User: What surface does the binder cover on this target, an intracellular proteinase inhibitor BsuPI domain-containing protein from Bacillaceae?

Target sequence: MKKTLLFLCIILLSACTNKTDEGKEVTAPMEKTNQVLLKASAEGSADQAVLKLIIQNDTDIKKTFSFQTGQTYELTVLDSEGKEMYKYSKGKMFTQALREIALEPGEKKVYQEVWGYDKKVSPGEYKVIAVFLGKEKGGETLTAKGTLEIPES

Starting minibinder: PPKTLEEAYREAARVLNRRYADADEFAREAAGLEDRLRAFLAANPGDERIRQLIADMRVFARVGVAWYRKAARDPGLGPPPRFVFPGDPRDQ

Structure prediction before any mutation:
């Protein structure tokens, strides 16, 4: 056993041990929300935007959502004046089937849509509204807001 | 015929949302789809999910035929509706 290596390892391990106490910073994330979380995100380019709806079961129990139609979500993009620039459901017909989606504890699902700009859109900031259309028993639909930045051409 | 429910949903969406020349072509393609889905059901008797898929596609087929007939009389008619089946979207 090399004494020089032991000194360096002890010193480094002591410092790393203090830095590995960064696990205490993880204790703050124990602010588990104990609810289902919905998020909206978007990434814009000159000719299209990628819109995401992210749903996560941040509880310890399985969550089940009931739907009245084949439409799982709605995604809407508004300009700064509140004008509807995009709506996912526009021009679509959905089934009338009753169905369920379940989320296991900690499970996350990501839904993605691409909005190809049919007409020129101004660069700038847009509002994204995401609605998950499933309901828990006795619950309401979840809604989230996000932003979309469309860059200059 | 499709071998899984996921394949059946994808096949149904692909066939019904393709653009066709007229109502007769759409109706023929929808009938062929129904035949393939009934073969899938026959290989999985009693599967209510397959039975529901067939019921749903038949509703969409009737709407599609009606749209193509209206489009033949109205050249300015907007595009056909896009038919959307329920199902888990691809995980992203």
């Amino acid at each position: 056993m090399k004494k020089t290596l032991l000194f360096l390892c002890i010193i480094l391990l002591s410092a790393c041990t203090n830095k590995t106490d960064e696990g205490k910073e993880v204790t703050a994330p124990m602010e588990k929300t104990n609810q289902v979380l919905l998020k909206a995100s978007a990434e814009g380019s000159a000719d299209q935007a990628v819109l995401k709806l992210i749903i996560q079961n941040d509880t310890d129990i399985k969550k089940t959502f009931s739907f009245q139609t084949g439409q799982t979500y709605e995604l809407t993009v508004l300009d700064s004046e509140g004008k509807e620039m995009y709506k996912y459901s526009k021009g679509k017909m959905f089934t009338q089937a009753l169905r369920e989606i379940a989320l296991e504890p900690g499970e996350k699902k990501v839904y993605q849509e691409v909005w190809g700009y049919d007409k020129k859109v101004s660069p700038g900031e847009y509002k994204v509204i995401a609605v998950f259309l499933g309901k828990e028993k006795g619950g309401e639909t979840l809604t989230a807001k996000g932003t979309l930045e469309i860059p200059e051409s | 015929p499709p071998k899984t429910l996921e394949e059946a949903y994808r096949e149904a969406a692909r066939v019904l949302n393709r653009r066709y020349a007229d109502a007769d072509e759409f109706a023929r393609e929808a009938a062929g789809l129904e035949d393939r889905l009934r073969a899938f059901l026959a290989a999985n008797p009693g599967d209510e999910r397959i039975r529901q898929l067939i019921a749903d596609m038949r509703v969409f087929a009737r709407v599609g035929v009606a749209w193509y007939r209206k489009a033949a009389r109205d050249p300015g008619l907007g595009p056909p509706p896009r038919f959307v089946f329920p199902g888990d979207p691809r995980d992203q």

Model: It covers the target's loop from Gly91 to Thr95 and reaches Arg99 on a nearby strand. The binder's third helix rests against this loop, while its own C-terminal loop runs alongside, making backbone hydrogen bonds. All structures and binding effects here are computed, not measured.

User: With the starting design as the current lead, what do F60L and V84I do?

Model: The binder's Phe60, in helix 3, lies against the target's Met93, Phe94 and Thr95. Its loop residue Val84 touches Lys92 and Phe94 and pairs with the backbone of Met93 and Thr95. The predicted effect is strongly negative, and the binder cannot be placed reliably. Both substitutions reshape central hydrophobic contacts, so either could be responsible.

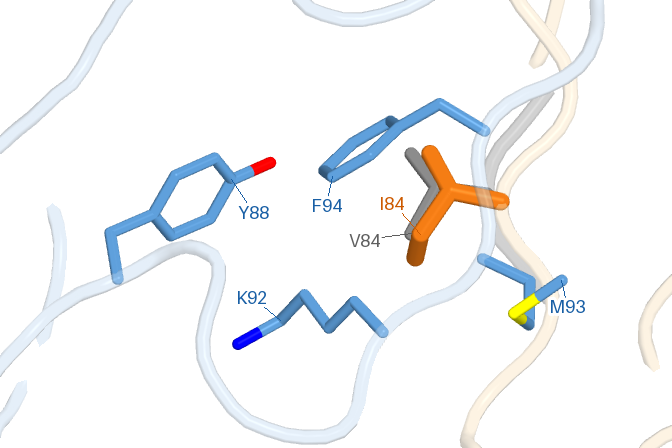
V84I beside target Tyr88, Lys92, Met93 and Phe94, with the old side chain gray, the new one orange and target residues blue. Each close-up shows one of several predicted models, with close polar atoms joined by dashes; a bond that most other predictions lack is treated as absent in the text.

User: What about D56Q with F83M?

Model: Asp56, in helix 3, contacts the target's Thr95, and Phe83, in the loop, contacts Met93. Predicted affinity falls sharply. Gln56 still meets Thr95, but Met83 only grazes Met93, which the binder's Pro81 now contacts. A flexible chain may cover that methionine less well than a ring.

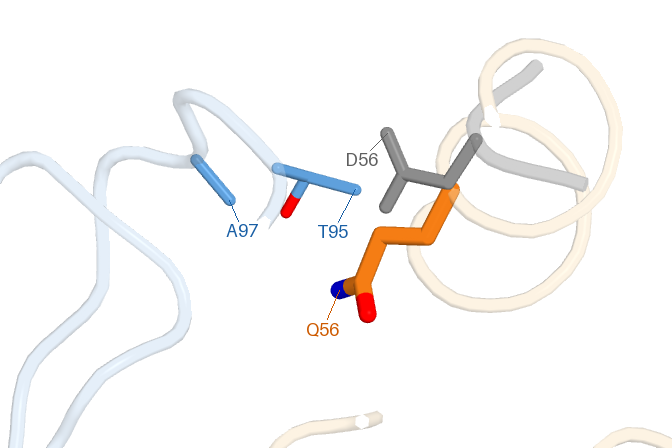
D56Q near target Thr95 and Ala97.

User: And F60L with Q92L?

Model: Phe60 covers the target's Met93 to Thr95, while the binder's Gln92, at its C-terminus, has no lasting contact. The pair is computed to be highly unfavorable, with no dependable binding geometry. Both F60L variants behave this way, suggesting that the ring matters, though neither isolates it.

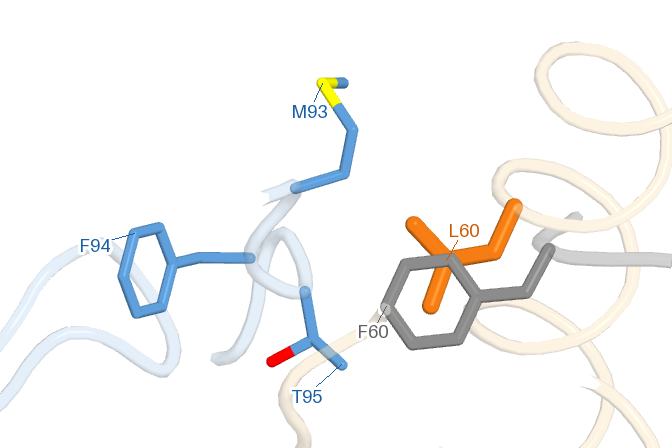
F60L beside target Met93, Phe94 and Thr95.

User: What does Q92M do alone?

Model: It replaces that same unengaged glutamine, and predicted affinity is essentially unchanged. The methionine finds no stable partner either, so the current lead stays.

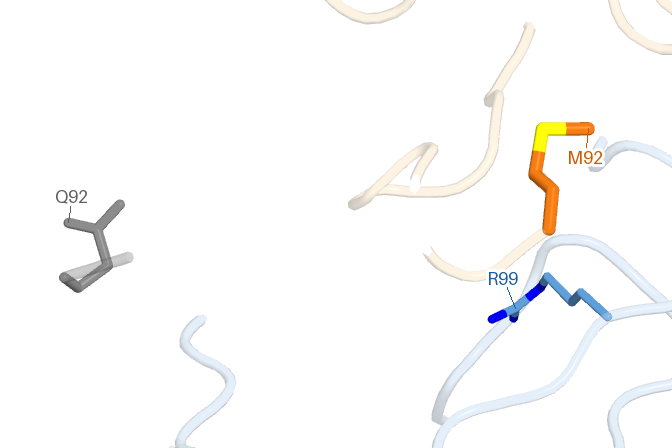
Q92M and target Arg99, with the old binder laid onto the new pose.

User: How do R82E and F83R fare?

Model: The binder's Arg82 makes backbone hydrogen bonds to the target's Gly91 and Met93 and touches Lys92; Phe83 leans on Met93. The variant is predicted to impair binding. Glu82 keeps those contacts and adds a salt bridge to Lys92, but Arg83 hardly reaches Met93. The binder's Pro81 moves against Lys92 and Met93, and its Pro86 leaves Thr95. A charged side chain probably suits the methionine poorly.

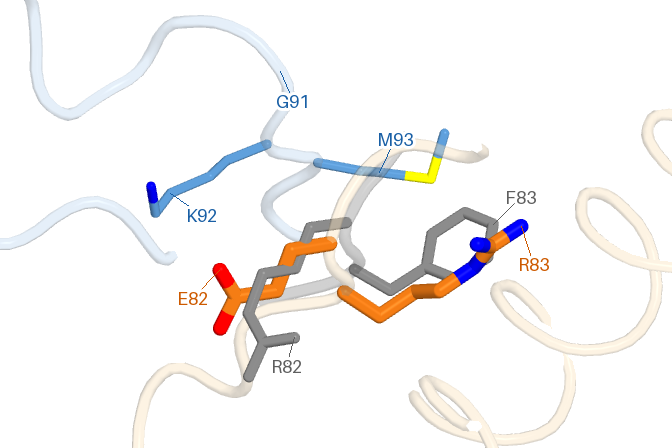
R82E and F83R along target Gly91, Lys92 and Met93.

User: What happens with D56R and P81R?

Model: Asp56 sits against the target's Thr95, and Pro81, in the loop, just brushes Gly91 and Met93. Predicted affinity falls steeply, and no trustworthy complex emerges. The long, positive side chains may crowd the site or repel the target's Lys92 and Arg99, but that is conjecture.

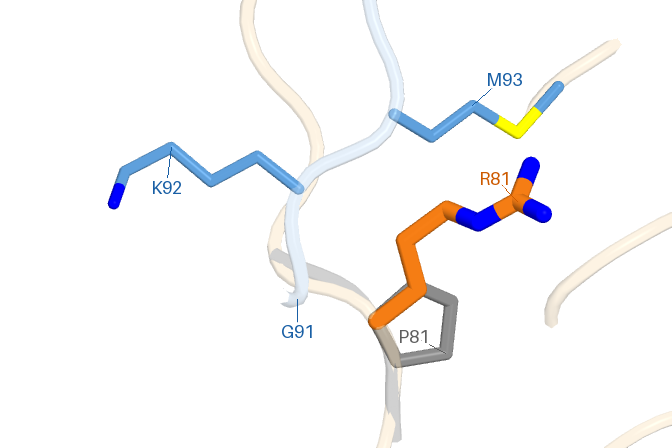
P81R near target Gly91, Lys92 and Met93, with the variant laid onto the earlier design's pose.

User: And R82Q?

Model: Arg82 pairs with the target's backbone and touches Lys92. The predicted effect is neutral, so the substitution is not kept. Gln82 preserves both interactions, although the binder's Pro86 loses Arg99. This position seems to work mainly through its backbone.

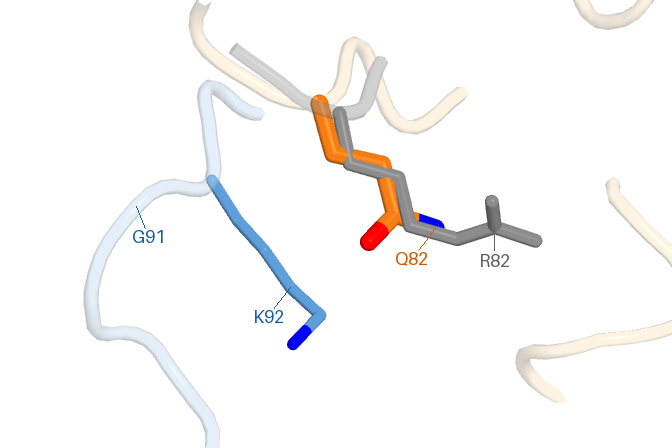
R82Q beside target Gly91 and Lys92.

User: What about P81L?

Model: Pro81 only skims the target's Gly91 and Met93. This substitution is predicted to improve binding, and the variant becomes the current lead. Leu81 settles against both residues, probably because its longer hydrophobic side chain fills space that proline leaves open.

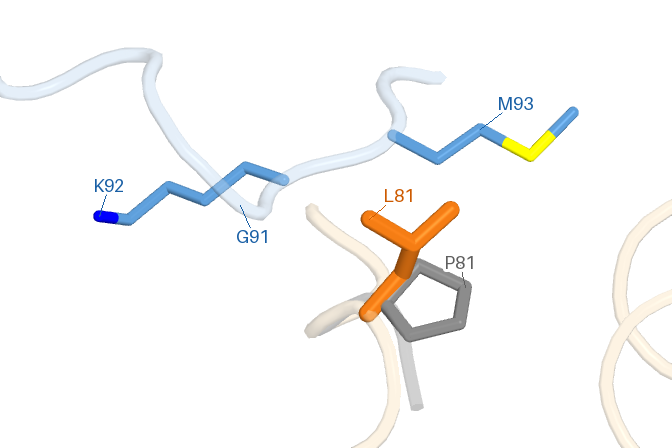
P81L beside target Gly91, Lys92 and Met93.

User: What do R49E and R82E do to that design?

Model: Arg49, in helix 3, has no regular target contact, and Arg82 pairs with the backbone of Gly91 and Met93. Predicted affinity holds about level, and the current lead stands. Glu49 stays unengaged, while Glu82 keeps the pairing and forms a salt bridge with the target's Lys92, to no evident benefit. This hints that F83R was the costly partner earlier.

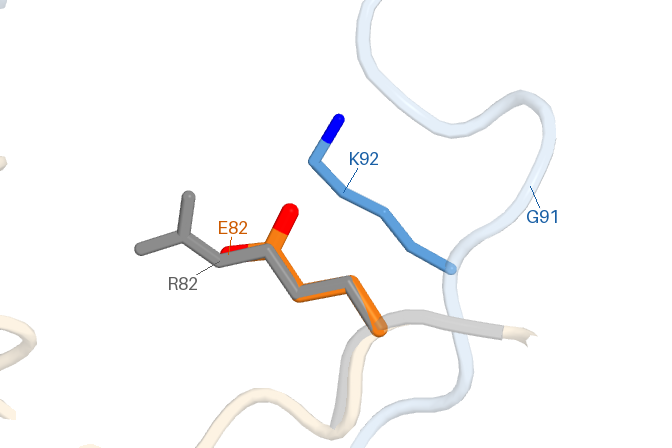
R82E beside target Gly91 and Lys92.

User: How about A13D with D56S?

Model: Ala13, in helix 1, does not engage the target. In the current lead, Asp56 touches Thr95 and hydrogen-bonds to the backbone of Gln96. The predicted effect is positive, and both substitutions are carried forward.

Ser56 hydrogen-bonds to Thr95, and the binder shifts. Its Gln52 bonds to the backbone of Leu98, Val59 meets Thr95, and Pro86 trades Thr95 and Arg99 for Ala97, while Val84 loses its backbone bond to Thr95. A small hydroxyl side chain plausibly lets the helix seat better. Asp13 makes no contact, but an indirect contribution cannot be excluded.

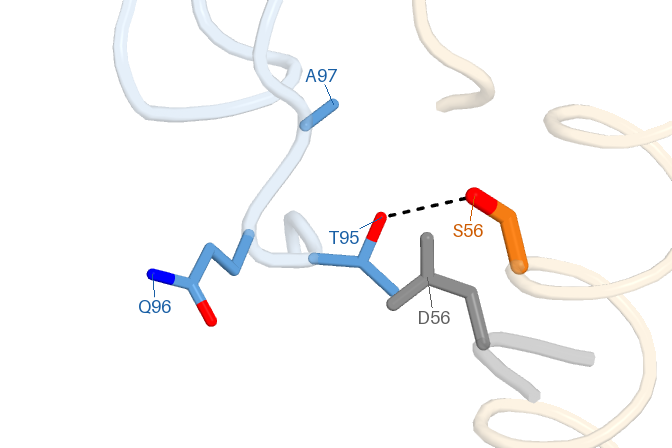
D56S near target Thr95, Gln96 and Ala97.

User: And G87W with Q92M?

Model: The binder's Gly87, in the loop, is only marginally in contact with the target's Arg99, and its Gln92 is free. Predicted affinity rises, making this the current lead.

Trp87 lies against Arg99, a good match of aromatic ring and positive charge, and the binder's Met92 makes a backbone hydrogen bond to Lys109. Its Arg90 now touches Tyr111 and hydrogen-bonds to Tyr73 and the backbone of Gln112. Since Q92M alone was neutral in the starting design, tryptophan may be what anchors the tail on these strands, though the two could cooperate.

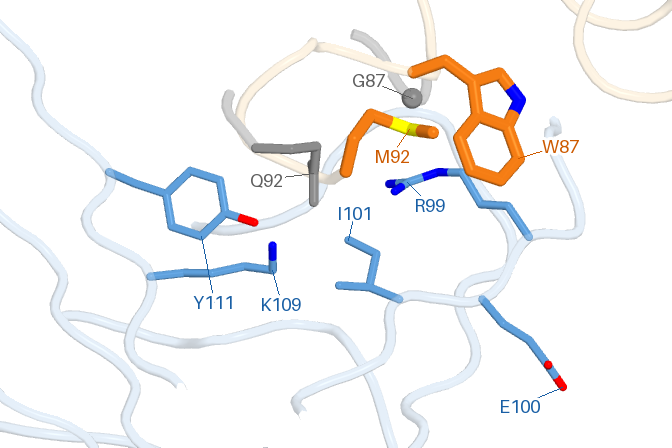
G87W and Q92M near target Arg99, Glu100, Ile101, Lys109 and Tyr111.

User: What follows from S56V and V84I?

Model: Ser56 hydrogen-bonds to the target's Thr95; Val84 touches Lys92 and Phe94 and pairs with Met93. The combination is computed to be unfavorable. Ile84 retains those contacts, but Val56, lacking a hydroxyl, scarcely meets Thr95. The binder's Gln52, Trp87 and Arg90 also lose their links to Leu98, Arg99 and Gln112, respectively. Losing the hydroxyl is a plausible cause, although the bulkier isoleucine may contribute.

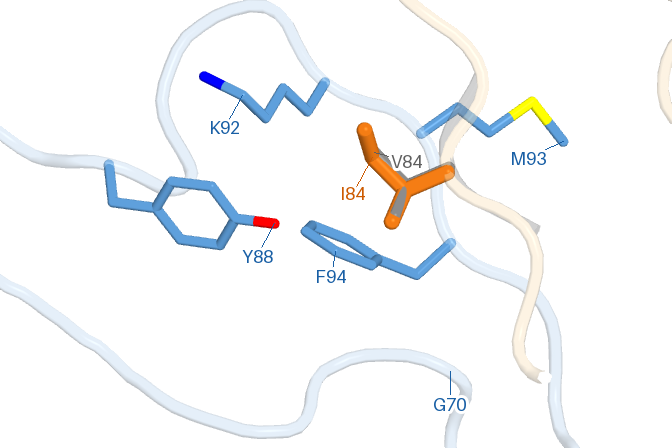
V84I among target Gly70, Tyr88, Lys92, Met93 and Phe94.

User: What about S56A with R90M?

Model: Ser56 holds the target's Thr95. Arg90, in the tail, engages Tyr73, Tyr111 and Gln112 and forms a salt bridge with Glu113. The predicted effect is negative. Ala56 makes only glancing contact with Thr95, and Met90 rests against Lys109 instead. Both substitutions remove polar bonds, so the cost may be shared.

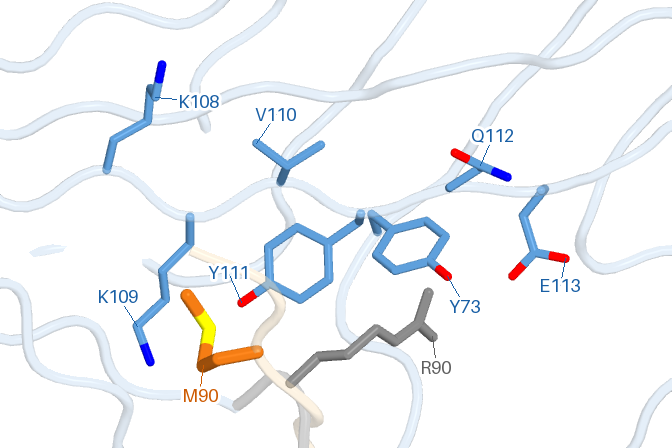
R90M near target Tyr73 and the stretch from Lys108 to Glu113.

User: And R82F with M92F?

Model: The binder's Arg82 pairs with the target's Gly91 and Met93, and its Met92 bonds through the backbone to Lys109. Predicted affinity falls a long way, leaving the binder's placement uncertain. Backbone bonds need no particular side chain, so the earlier contacts do not explain this.

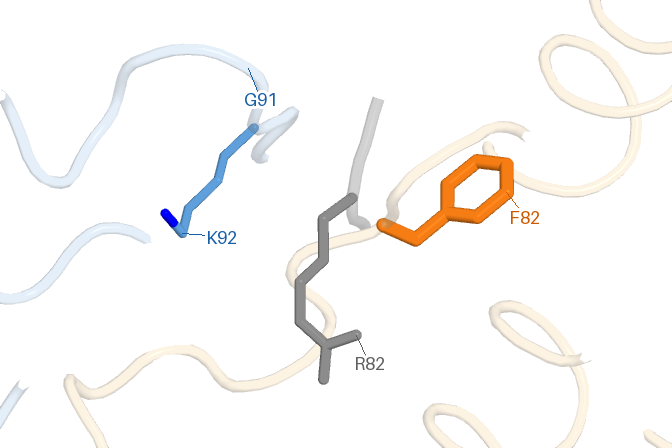
R82F near target Gly91 and Lys92, with the variant laid onto the earlier design's pose.

User: How do F60W and M92P fare?

Model: Phe60 covers the target's Met93 to Thr95, and the binder's Met92 bonds to Lys109. The variant is predicted to impair binding severely, and no reliable arrangement is found. Tryptophan may be too large for the central patch, or proline, which restricts the backbone and lacks an amide hydrogen, may disturb the tail.

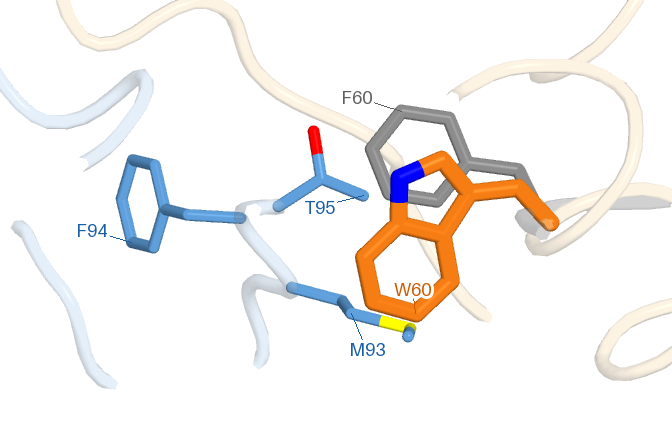
F60W near target Met93, Phe94 and Thr95, with the variant laid onto the earlier design's pose.

User: What does R90H do?

Model: Arg90 reaches the target's Tyr73, Tyr111, Gln112 and Glu113. This single substitution is computed to be strongly unfavorable. His90 holds none of them. Elsewhere, the binder's Ser56 swaps its bond to Thr95 for the backbone of Gln96, Val59 leaves Thr95, and Leu81 leaves Lys92, while Val84 and Phe85 pick up Thr95. Histidine, like methionine, probably cannot replace arginine's positive charge and hydrogen bonding.

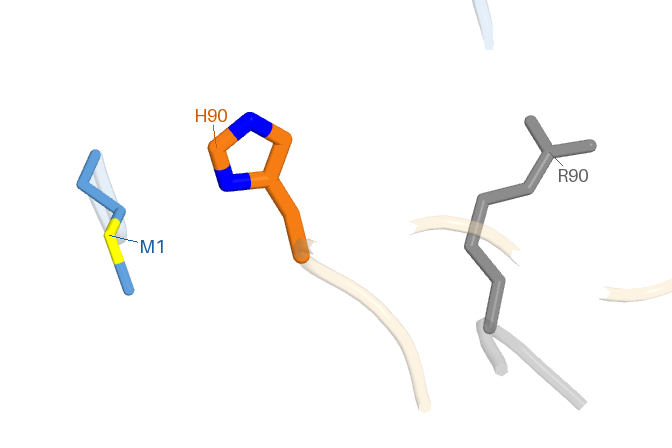
R90H and target Met1, with the old binder laid onto the new pose.

User: And L81Y?

Model: Leu81 lies along the target's Gly91, Lys92 and Met93. Predicted affinity hardly moves, so leucine stays. Tyr81 covers the same residues, and the binder's Arg82 regains contact with Lys92. Either large side chain appears to fill this space.

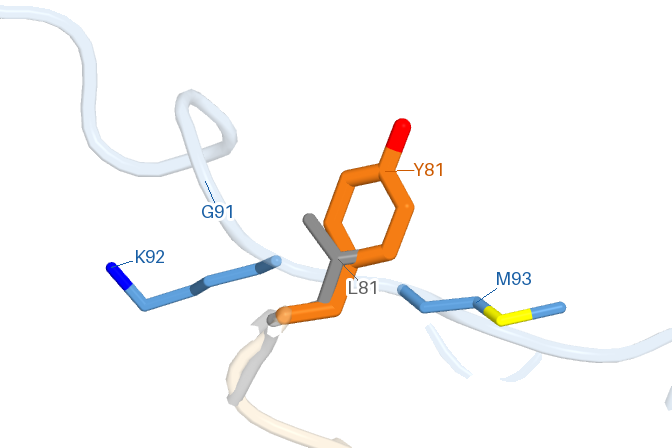
L81Y beside target Gly91, Lys92 and Met93.

User: Which design comes out best, and what does this target want from a binder?

Model: The best carries A13D, D56S, P81L, G87W and Q92M. Its interface is modelled with confidence, and its predicted binding is far better than that of the starting design.

Final sequence: PPKTLEEAYREADRVLNRRYADADEFAREAAGLEDRLRAFLAANPGDERIRQLIASMRVFARVGVAWYRKAARDPGLGPPLRFVFPWDPRDM

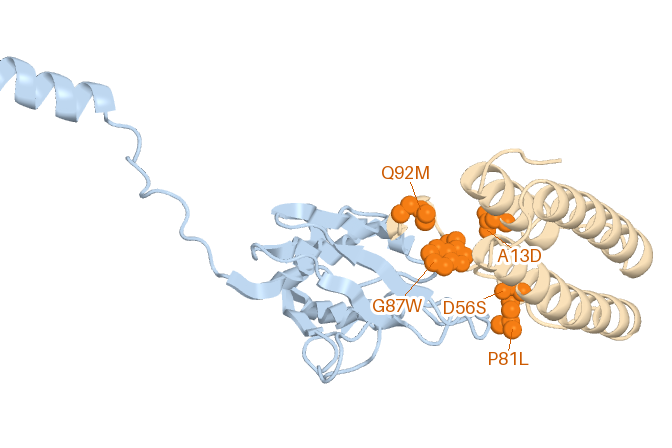
The final complex, with the target pale blue, the binder pale orange and side chains that differ from the start as orange spheres.

The predictions favor hydrophobic cover over the target's Met93 and Phe94, supplied by the binder's Phe60, Val63, Phe83 and Val84, with leucine or tyrosine at 81. Position 82 contributes backbone pairing and accepts arginine, glutamine or glutamate. Beside the target's Thr95, they favor a small hydrogen-bonding side chain, serine, at 56.

On the target's strands, they favor the binder's Trp87 against Arg99 and its Arg90 reaching Tyr73, Tyr111, Gln112 and Glu113. The binder's Asp91, never varied, adds a salt bridge to Arg99 and hydrogen bonds to Thr72 and Tyr111.

Replacing Arg90 is the clearest thing to avoid. The predictions also discourage changing Phe60, Phe83 or Val84, putting long or nonpolar side chains at 56, or introducing Arg81, Phe82, or phenylalanine or proline at 92, though that evidence all comes from paired substitutions.